Client: The target is a bacterial DUF4375 domain-containing protein: MITESTIERVLARLESGRDDFAVEIQDFAEAQPFLMSYLTNEETEAFTEEEREFLLFGALVIYQSVTDQLVEPGVADVAQISAAEEANYVILQGTKGNFRDRLTPFFEQSPQEDLLAFVEDMLVADEEDAITKEGREPLFVTLKTVVDVLT

The starting minibinder is: KRKFKYSNYKGAFSFTQEELIELIIILFKKVIKESDDEEIDEIFEEFKEIEEKDENGEVTPEELLKYVFKLLRFLYKR

Backbone model:
């Protein structure tokens, strides 16, 4: 299980060491080309610019938390990504209530509680926020799929 | 929830214009290195437009991020 302290270490490093950000995105893309294709596909054009920023940053944090605490994951292929996404949408379709209520089964069924809490916290909207209500669920499923194929 | 566990980091998730430009340069170099001249004509033309806008202070982060996604999609398409 990727721990809270690992996620915080990665976040603190990214915040303070922004000079290398472009290289770190490129390194992620080279390590996970099919996942990068998934994250930048044509369907992402439905997201706002801020939502696309979060998608890329969120995935980078997940990837770096895995490599920091565990070992470099194998390359996730298209079949693995598609299967994980489909499974996550099946879970989501069986839920009701507000956004946080609908995430309960994901937390119950996943050992990656801390990574999912990170994703949830970034998606919960305040007034005048970057994440739309309509974007919350597809953004969560996309980043949950990243968690699934990398852990 | 009274306080988000990770709320102190939300501001770090905005790309600066300089970060986006640096990422574009890195990705664009890779496109040129790995692609046939014919495939890159449109991407090269768009890169020149962004360079001109940047020199004139007319480029927006939204345009830069859109171009970043276009470059990533071109490099890593399925």

Consultant: All structures and binding effects discussed here come from computer prediction, not laboratory measurement.

Client: What does Y9W/F15I/E19K/R73E do to the binder?

Consultant: It is predicted to bind worse, so the start remains the baseline. The pose shifts, and W9 lies against target F54, F57 and M122. However, I15 loses phenylalanine's contacts with target L56 and F57, and the two charge reversals remove salt bridges to target R18 and E45.

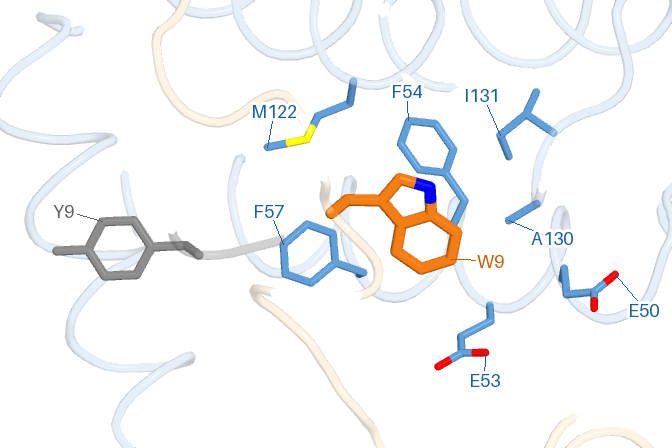
Y9W near target F54, F57 and M122, with the old side chain gray, the new one orange and target residues blue. Each close-up shows one of several predicted models, with close polar atoms joined by dashes; some don't hold up in repeat predictions, and the text doesn't count them.

Client: How about F15A/I26V/F69K/Y76F?

Consultant: Predicted binding is far weaker. No reliable pose emerges, so only the old contacts offer clues. Binder F15 and F69 both lay against the target, and Y76 hydrogen-bonded to target E30. Removing two rings and a hydroxyl together may cost too much.

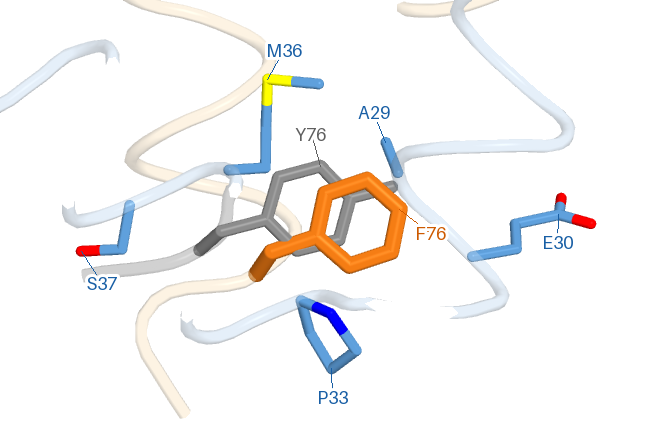
Y76F with target A29, E30, P33 and M36.

Client: And L72K/R78K?

Consultant: The predicted effect is strongly negative, again without a trustworthy pose. Binder R78 had no stable contact, whereas L72 in helix 3 sat against target M36 and T40. I suspect a charge is unwelcome there, though neither substitution is tested alone.

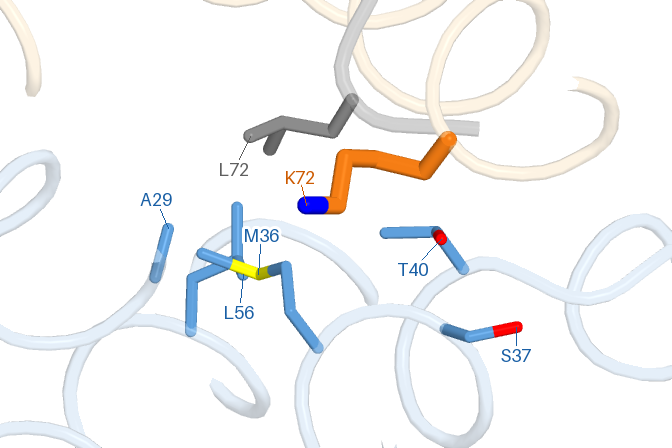
L72K with target M36, T40 and L56.

Client: What happens with Y6I/L23M/K30Y/Y76K?

Consultant: This candidate underperforms badly in silico. In the binder's N-terminal loop, I6 no longer reaches target I7 and L11. Y30 gives up the salt bridge to target E30, and K76 trades tyrosine's fit against target A29, P33 and M36 for contact with S37.

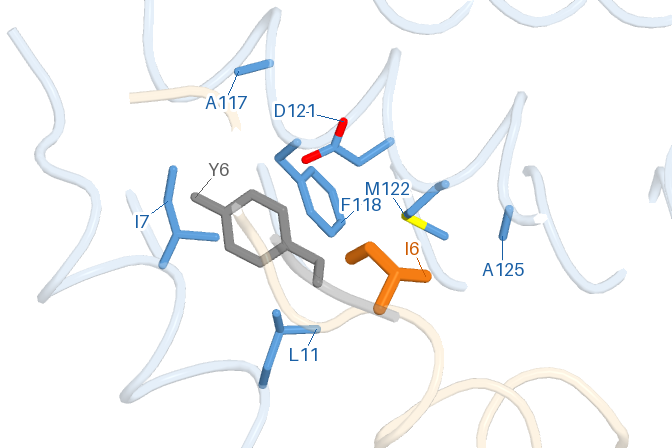
Y6I with target I7, L11, F118 and M122.

Client: What about R2Y/S14L?

Consultant: The pair is predicted to bind better and becomes the baseline. Y2 only grazes target R100 and E120, where arginine had no lasting contact. L14 keeps the backbone hydrogen bond to target R18 and adds packing against E50, while neighboring binder F13 gains target E50, E53 and A130. A better-seated loop may explain the gain.

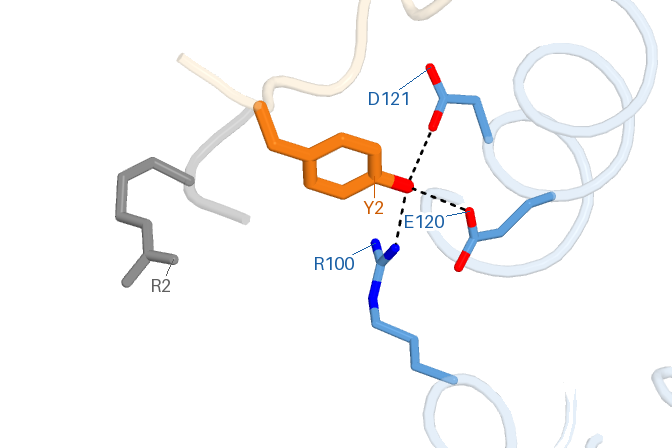
R2Y with target R100, E120 and D121.

Client: From there, Y9W/K30Y?

Consultant: Predicted binding is weaker. W9 stays against target L11 and E15, exchanging A12 for F21. Y30 replaces the salt bridge to target E30 with a hydrogen bond, and binder Y76 loses its own bond to that glutamate. The acid may prefer a charged partner.

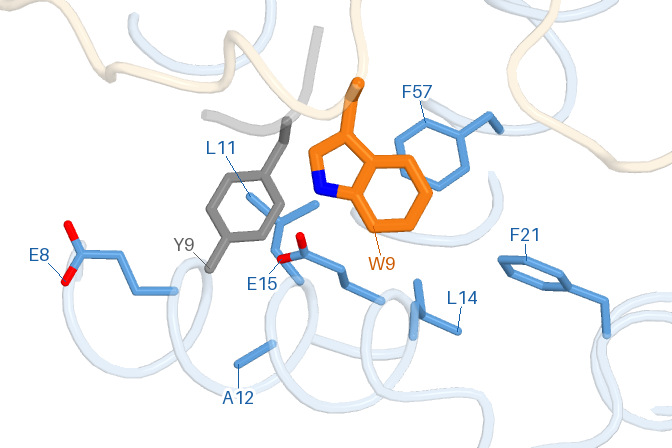
Y9W with target L11, E15 and F21.

Client: How does Y6L/A12L/L23F/E62N fare?

Consultant: It is predicted to destabilize the complex. N62 removes a negative charge near target E49, which ought to help. But L6 loses target I7, L11 and F118, L12 loses target F57, and the bulkier F23 finds no new partners. Lost loop packing plausibly outweighs the relief.

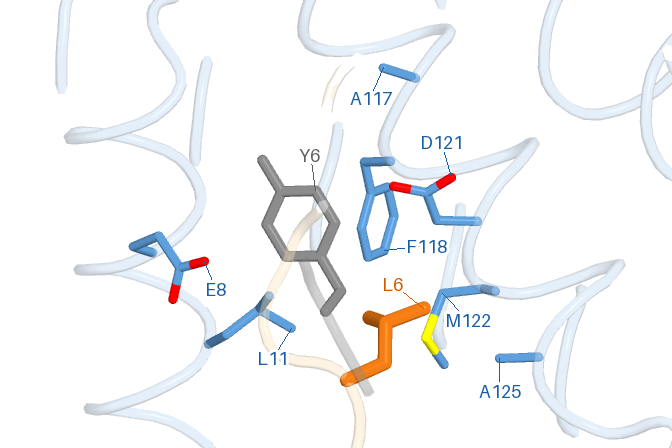
Y6L with target L11, F118, D121 and M122.

Client: And Y2W/F15H/E22V/P61F?

Consultant: These are predicted to bind much worse. W2 reaches target A117, but V22 and F61 hardly meet the target. H15 keeps target F21 while losing L56 and the backbone hydrogen bond to E53, suggesting that a more polar ring fills this site poorly.

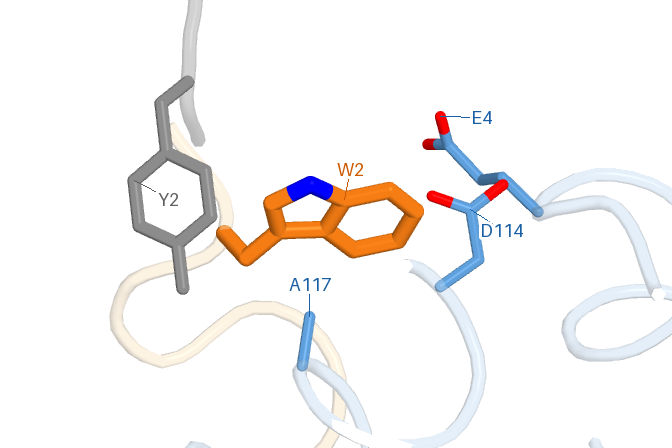
Y2W with target E4, D114 and A117.

Client: What comes of E19Y/R73G?

Consultant: Predicted binding falls sharply, and the pose moves. Y19 rests on target F21 but forfeits the salt bridge to R18. G73 loses the bridge to target E45 and the hydrogen bond to T40's backbone. Glycine also tends to loosen helices, which could add to the cost.

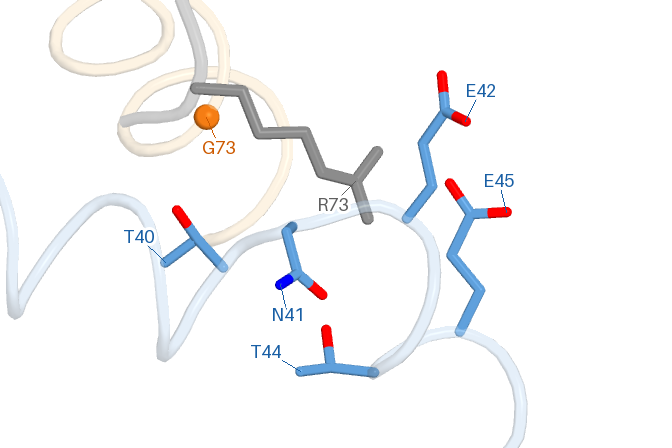
R73G with target T40, E42 and E45.

Client: What about K1S/Y9R/I26L/R78Q?

Consultant: This candidate outperforms the baseline in silico and replaces it. In a shifted pose, R9 leaves tyrosine's site by target L11 and E15 to form a salt bridge with D126. Q78 settles against target F34, L26 keeps target A22 and V23, and S1 brushes target D121. Binder K3 also gains a backbone hydrogen bond to D121. Arginine suits this acidic surface, but the credit belongs to the whole set.

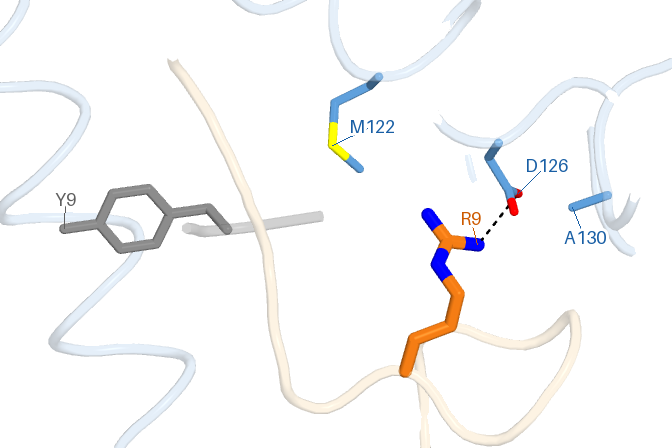
Y9R with target M122, D126 and A130.

Client: On that baseline, L23A/L65F?

Consultant: The predicted effect is negative. A23 in helix 1 is too short to keep leucine's contact with target I25. In helix 3, F65 leaves target E49 for R52 and L56, while binder F69 loses L56, so the rings may compete.

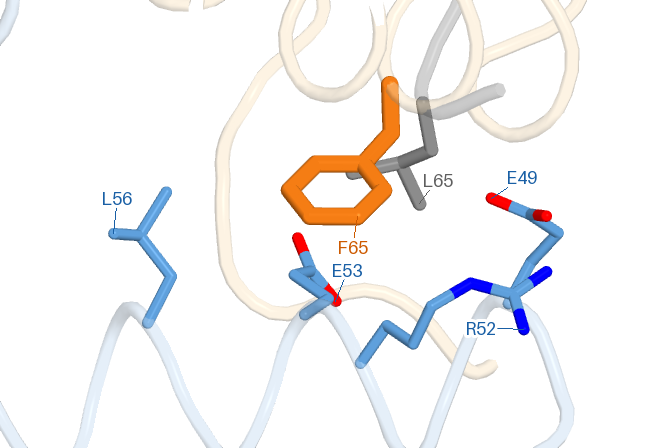
L65F with target E49, R52, E53 and L56.

Client: And K5I/L65F?

Consultant: That is predicted to bind worse. I5 packs against target L11 and E15, where lysine only skimmed L11, and F65 makes the same swap as before. Binder S7 loses its backbone hydrogen bond to target E15, so the added packing may come at the loop's expense.

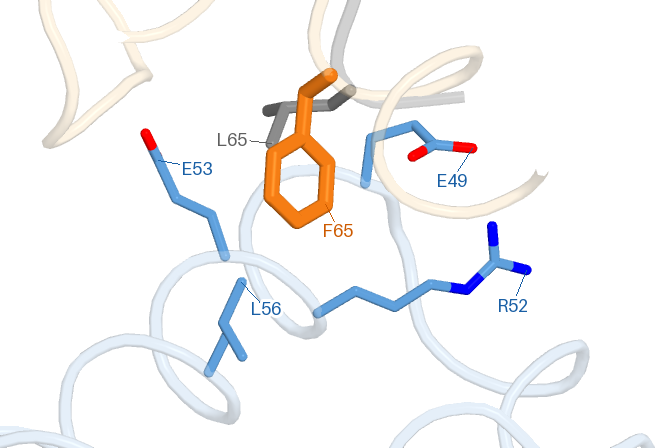
L65F beside target R52, E53 and L56.

Client: How about L65F/F69M?

Consultant: It underperforms in silico. F65 again reaches target L56, while M69 keeps target T40 and R52 but drops L56. Binder F4 also loses its hold on target D121. Giving up the ring at 69 does not make the ring at 65 pay off.

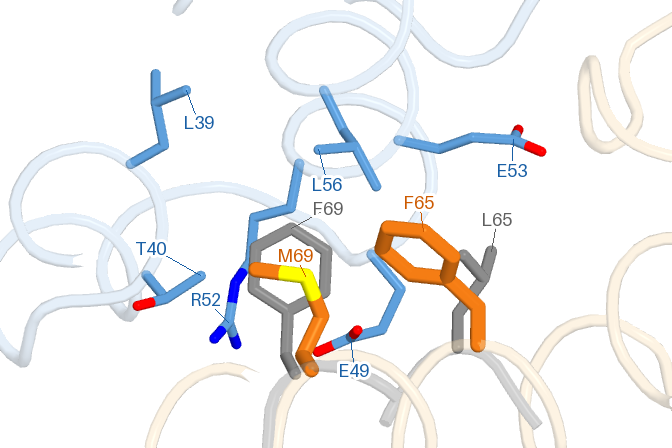
L65F/F69M with target T40, R52, E53 and L56.

Client: And L65F/R73K?

Consultant: Predicted binding is weaker here too. K73 keeps the salt bridge to target E45 and adds one to E42, yet binder F69 again loses target L56 as F65 moves in. L65F never appears alone, but its presence in these four weaker candidates suggests leucine fits better.

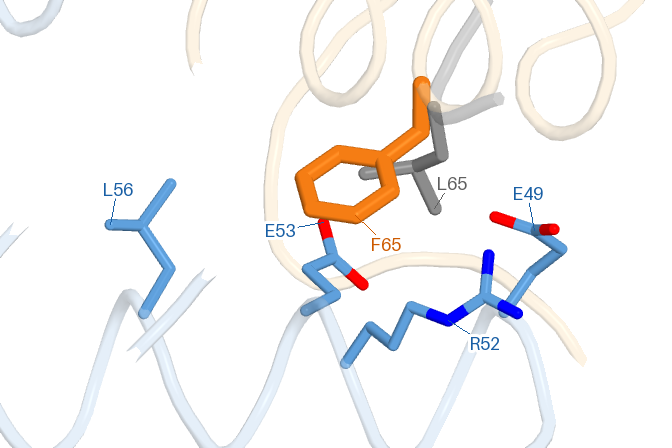
L65F among target E49, R52, E53 and L56.

Client: What does K3A/E19K/E22A/R73V do?

Consultant: It is predicted to destabilize the complex severely. The pose shifts, and A3 loses both the salt bridge to target E4 and the backbone bond to D121. V73 touches target T40 but cannot pair with E45. K19 still meets target F21, and A22 removes a repulsion with target D20, apparently too little compensation.

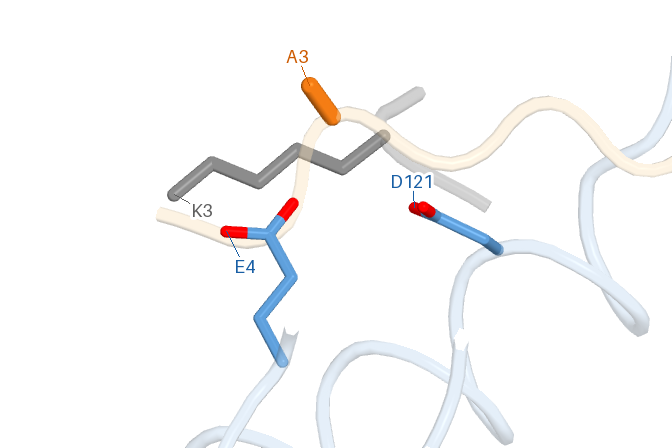
K3A with target E4 and D121.

Client: What about K5W/A12K/K30H/E62V?

Consultant: The predicted effect is negative. W5 gains packing on target L11, E15 and F57, K12 reaches target E128, and V62 removes a repulsion with target E50. Against that, H30 trades the target E30 salt bridge for a hydrogen bond to Q26, and binder F4 loses target E4 and I7. Those losses may matter more.

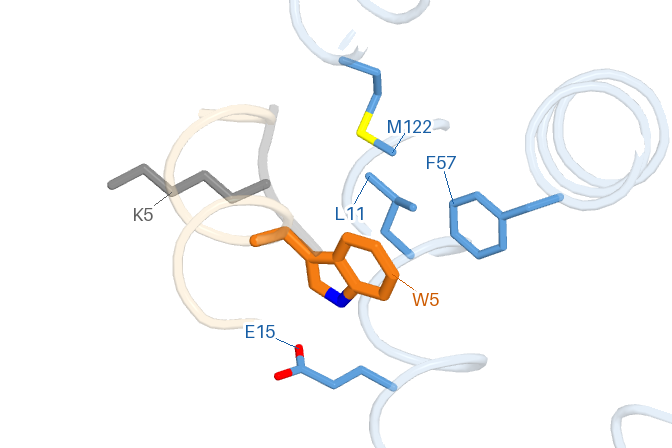
K5W with target L11, E15 and F57.

Client: And R9Y/L26Q?

Consultant: This pair is predicted to bind worse. The restored tyrosine lies against target F57 and cannot make the salt bridge to D126, while the binder's polar Q26 loses target V23. That fits a preference for arginine at 9, leucine at 26, or both.

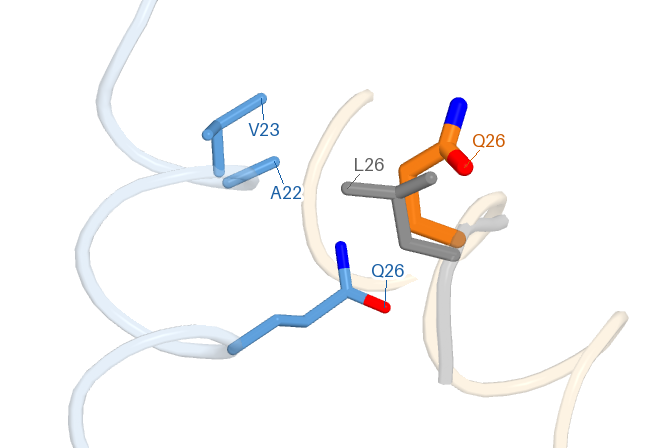
L26Q with target A22, V23 and Q26.

Client: How does S7A/F13W do?

Consultant: It underperforms in silico. A7 loses both hydrogen bonds to target E15. W13 adds target E49 to its existing neighbors, E50 and E53, but the pose shifts and binder F4 slips off target E4 and I7. Either substitution could be unsettling the loop.

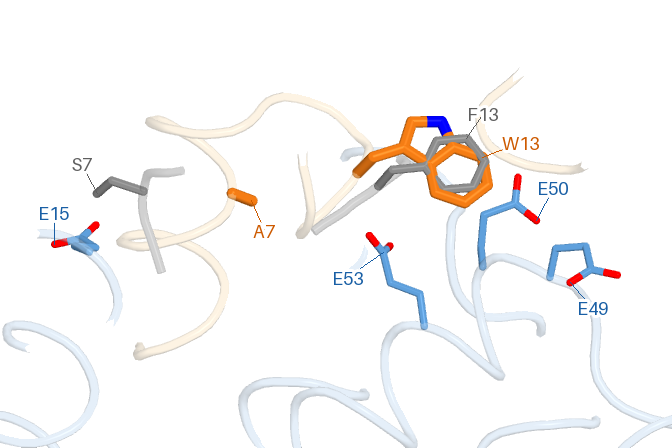
S7A/F13W with target E15, E49, E50 and E53.

Client: Which design comes out best overall?

Consultant: The one carrying R2Y/S14L and K1S/Y9R/I26L/R78Q. It is predicted to bind far better than the start, with a confidently modelled interface. Its sequence is: SYKFKYSNRKGAFLFTQEELIELIILLFKKVIKESDDEEIDEIFEEFKEIEEKDENGEVTPEELLKYVFKLLRFLYKQ

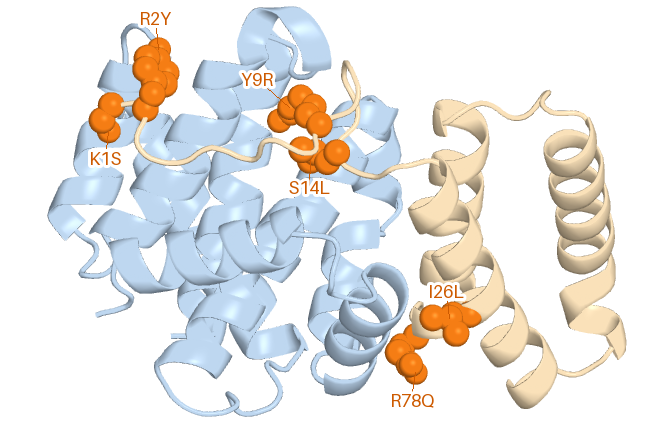
The final complex, with the target pale blue, the binder pale orange and side chains that differ from the start as orange spheres.

Client: So what does this target want from a binder?

Consultant: The predictions favor hydrophobic packing backed by well-placed charges, though individual roles are inferred from combined substitutions. In the binder's loop, F4 lies against target I7, L11 and F118, while Y6, L14 and F15 gather around target F57. Backbone hydrogen bonds to target D121, E15 and E53 hold the loop in place, helped by the small, polar binder S7.

On the helices, the predictions favor leucines at binder 23, 26, 65 and 72, with aromatic rings at 69 and 76 along the target surface from A29 to T40. They also favor positive side chains at binder 3, 9, 30 and 73, paired respectively with target E4, D126, E30 and E45.

They argue against breaking those pairs, replacing binder F15 with something smaller or more polar, putting lysine at 69, 72 or 76, or crowding 65 with phenylalanine. Extra contacts from a larger side chain are not enough when established ones are lost.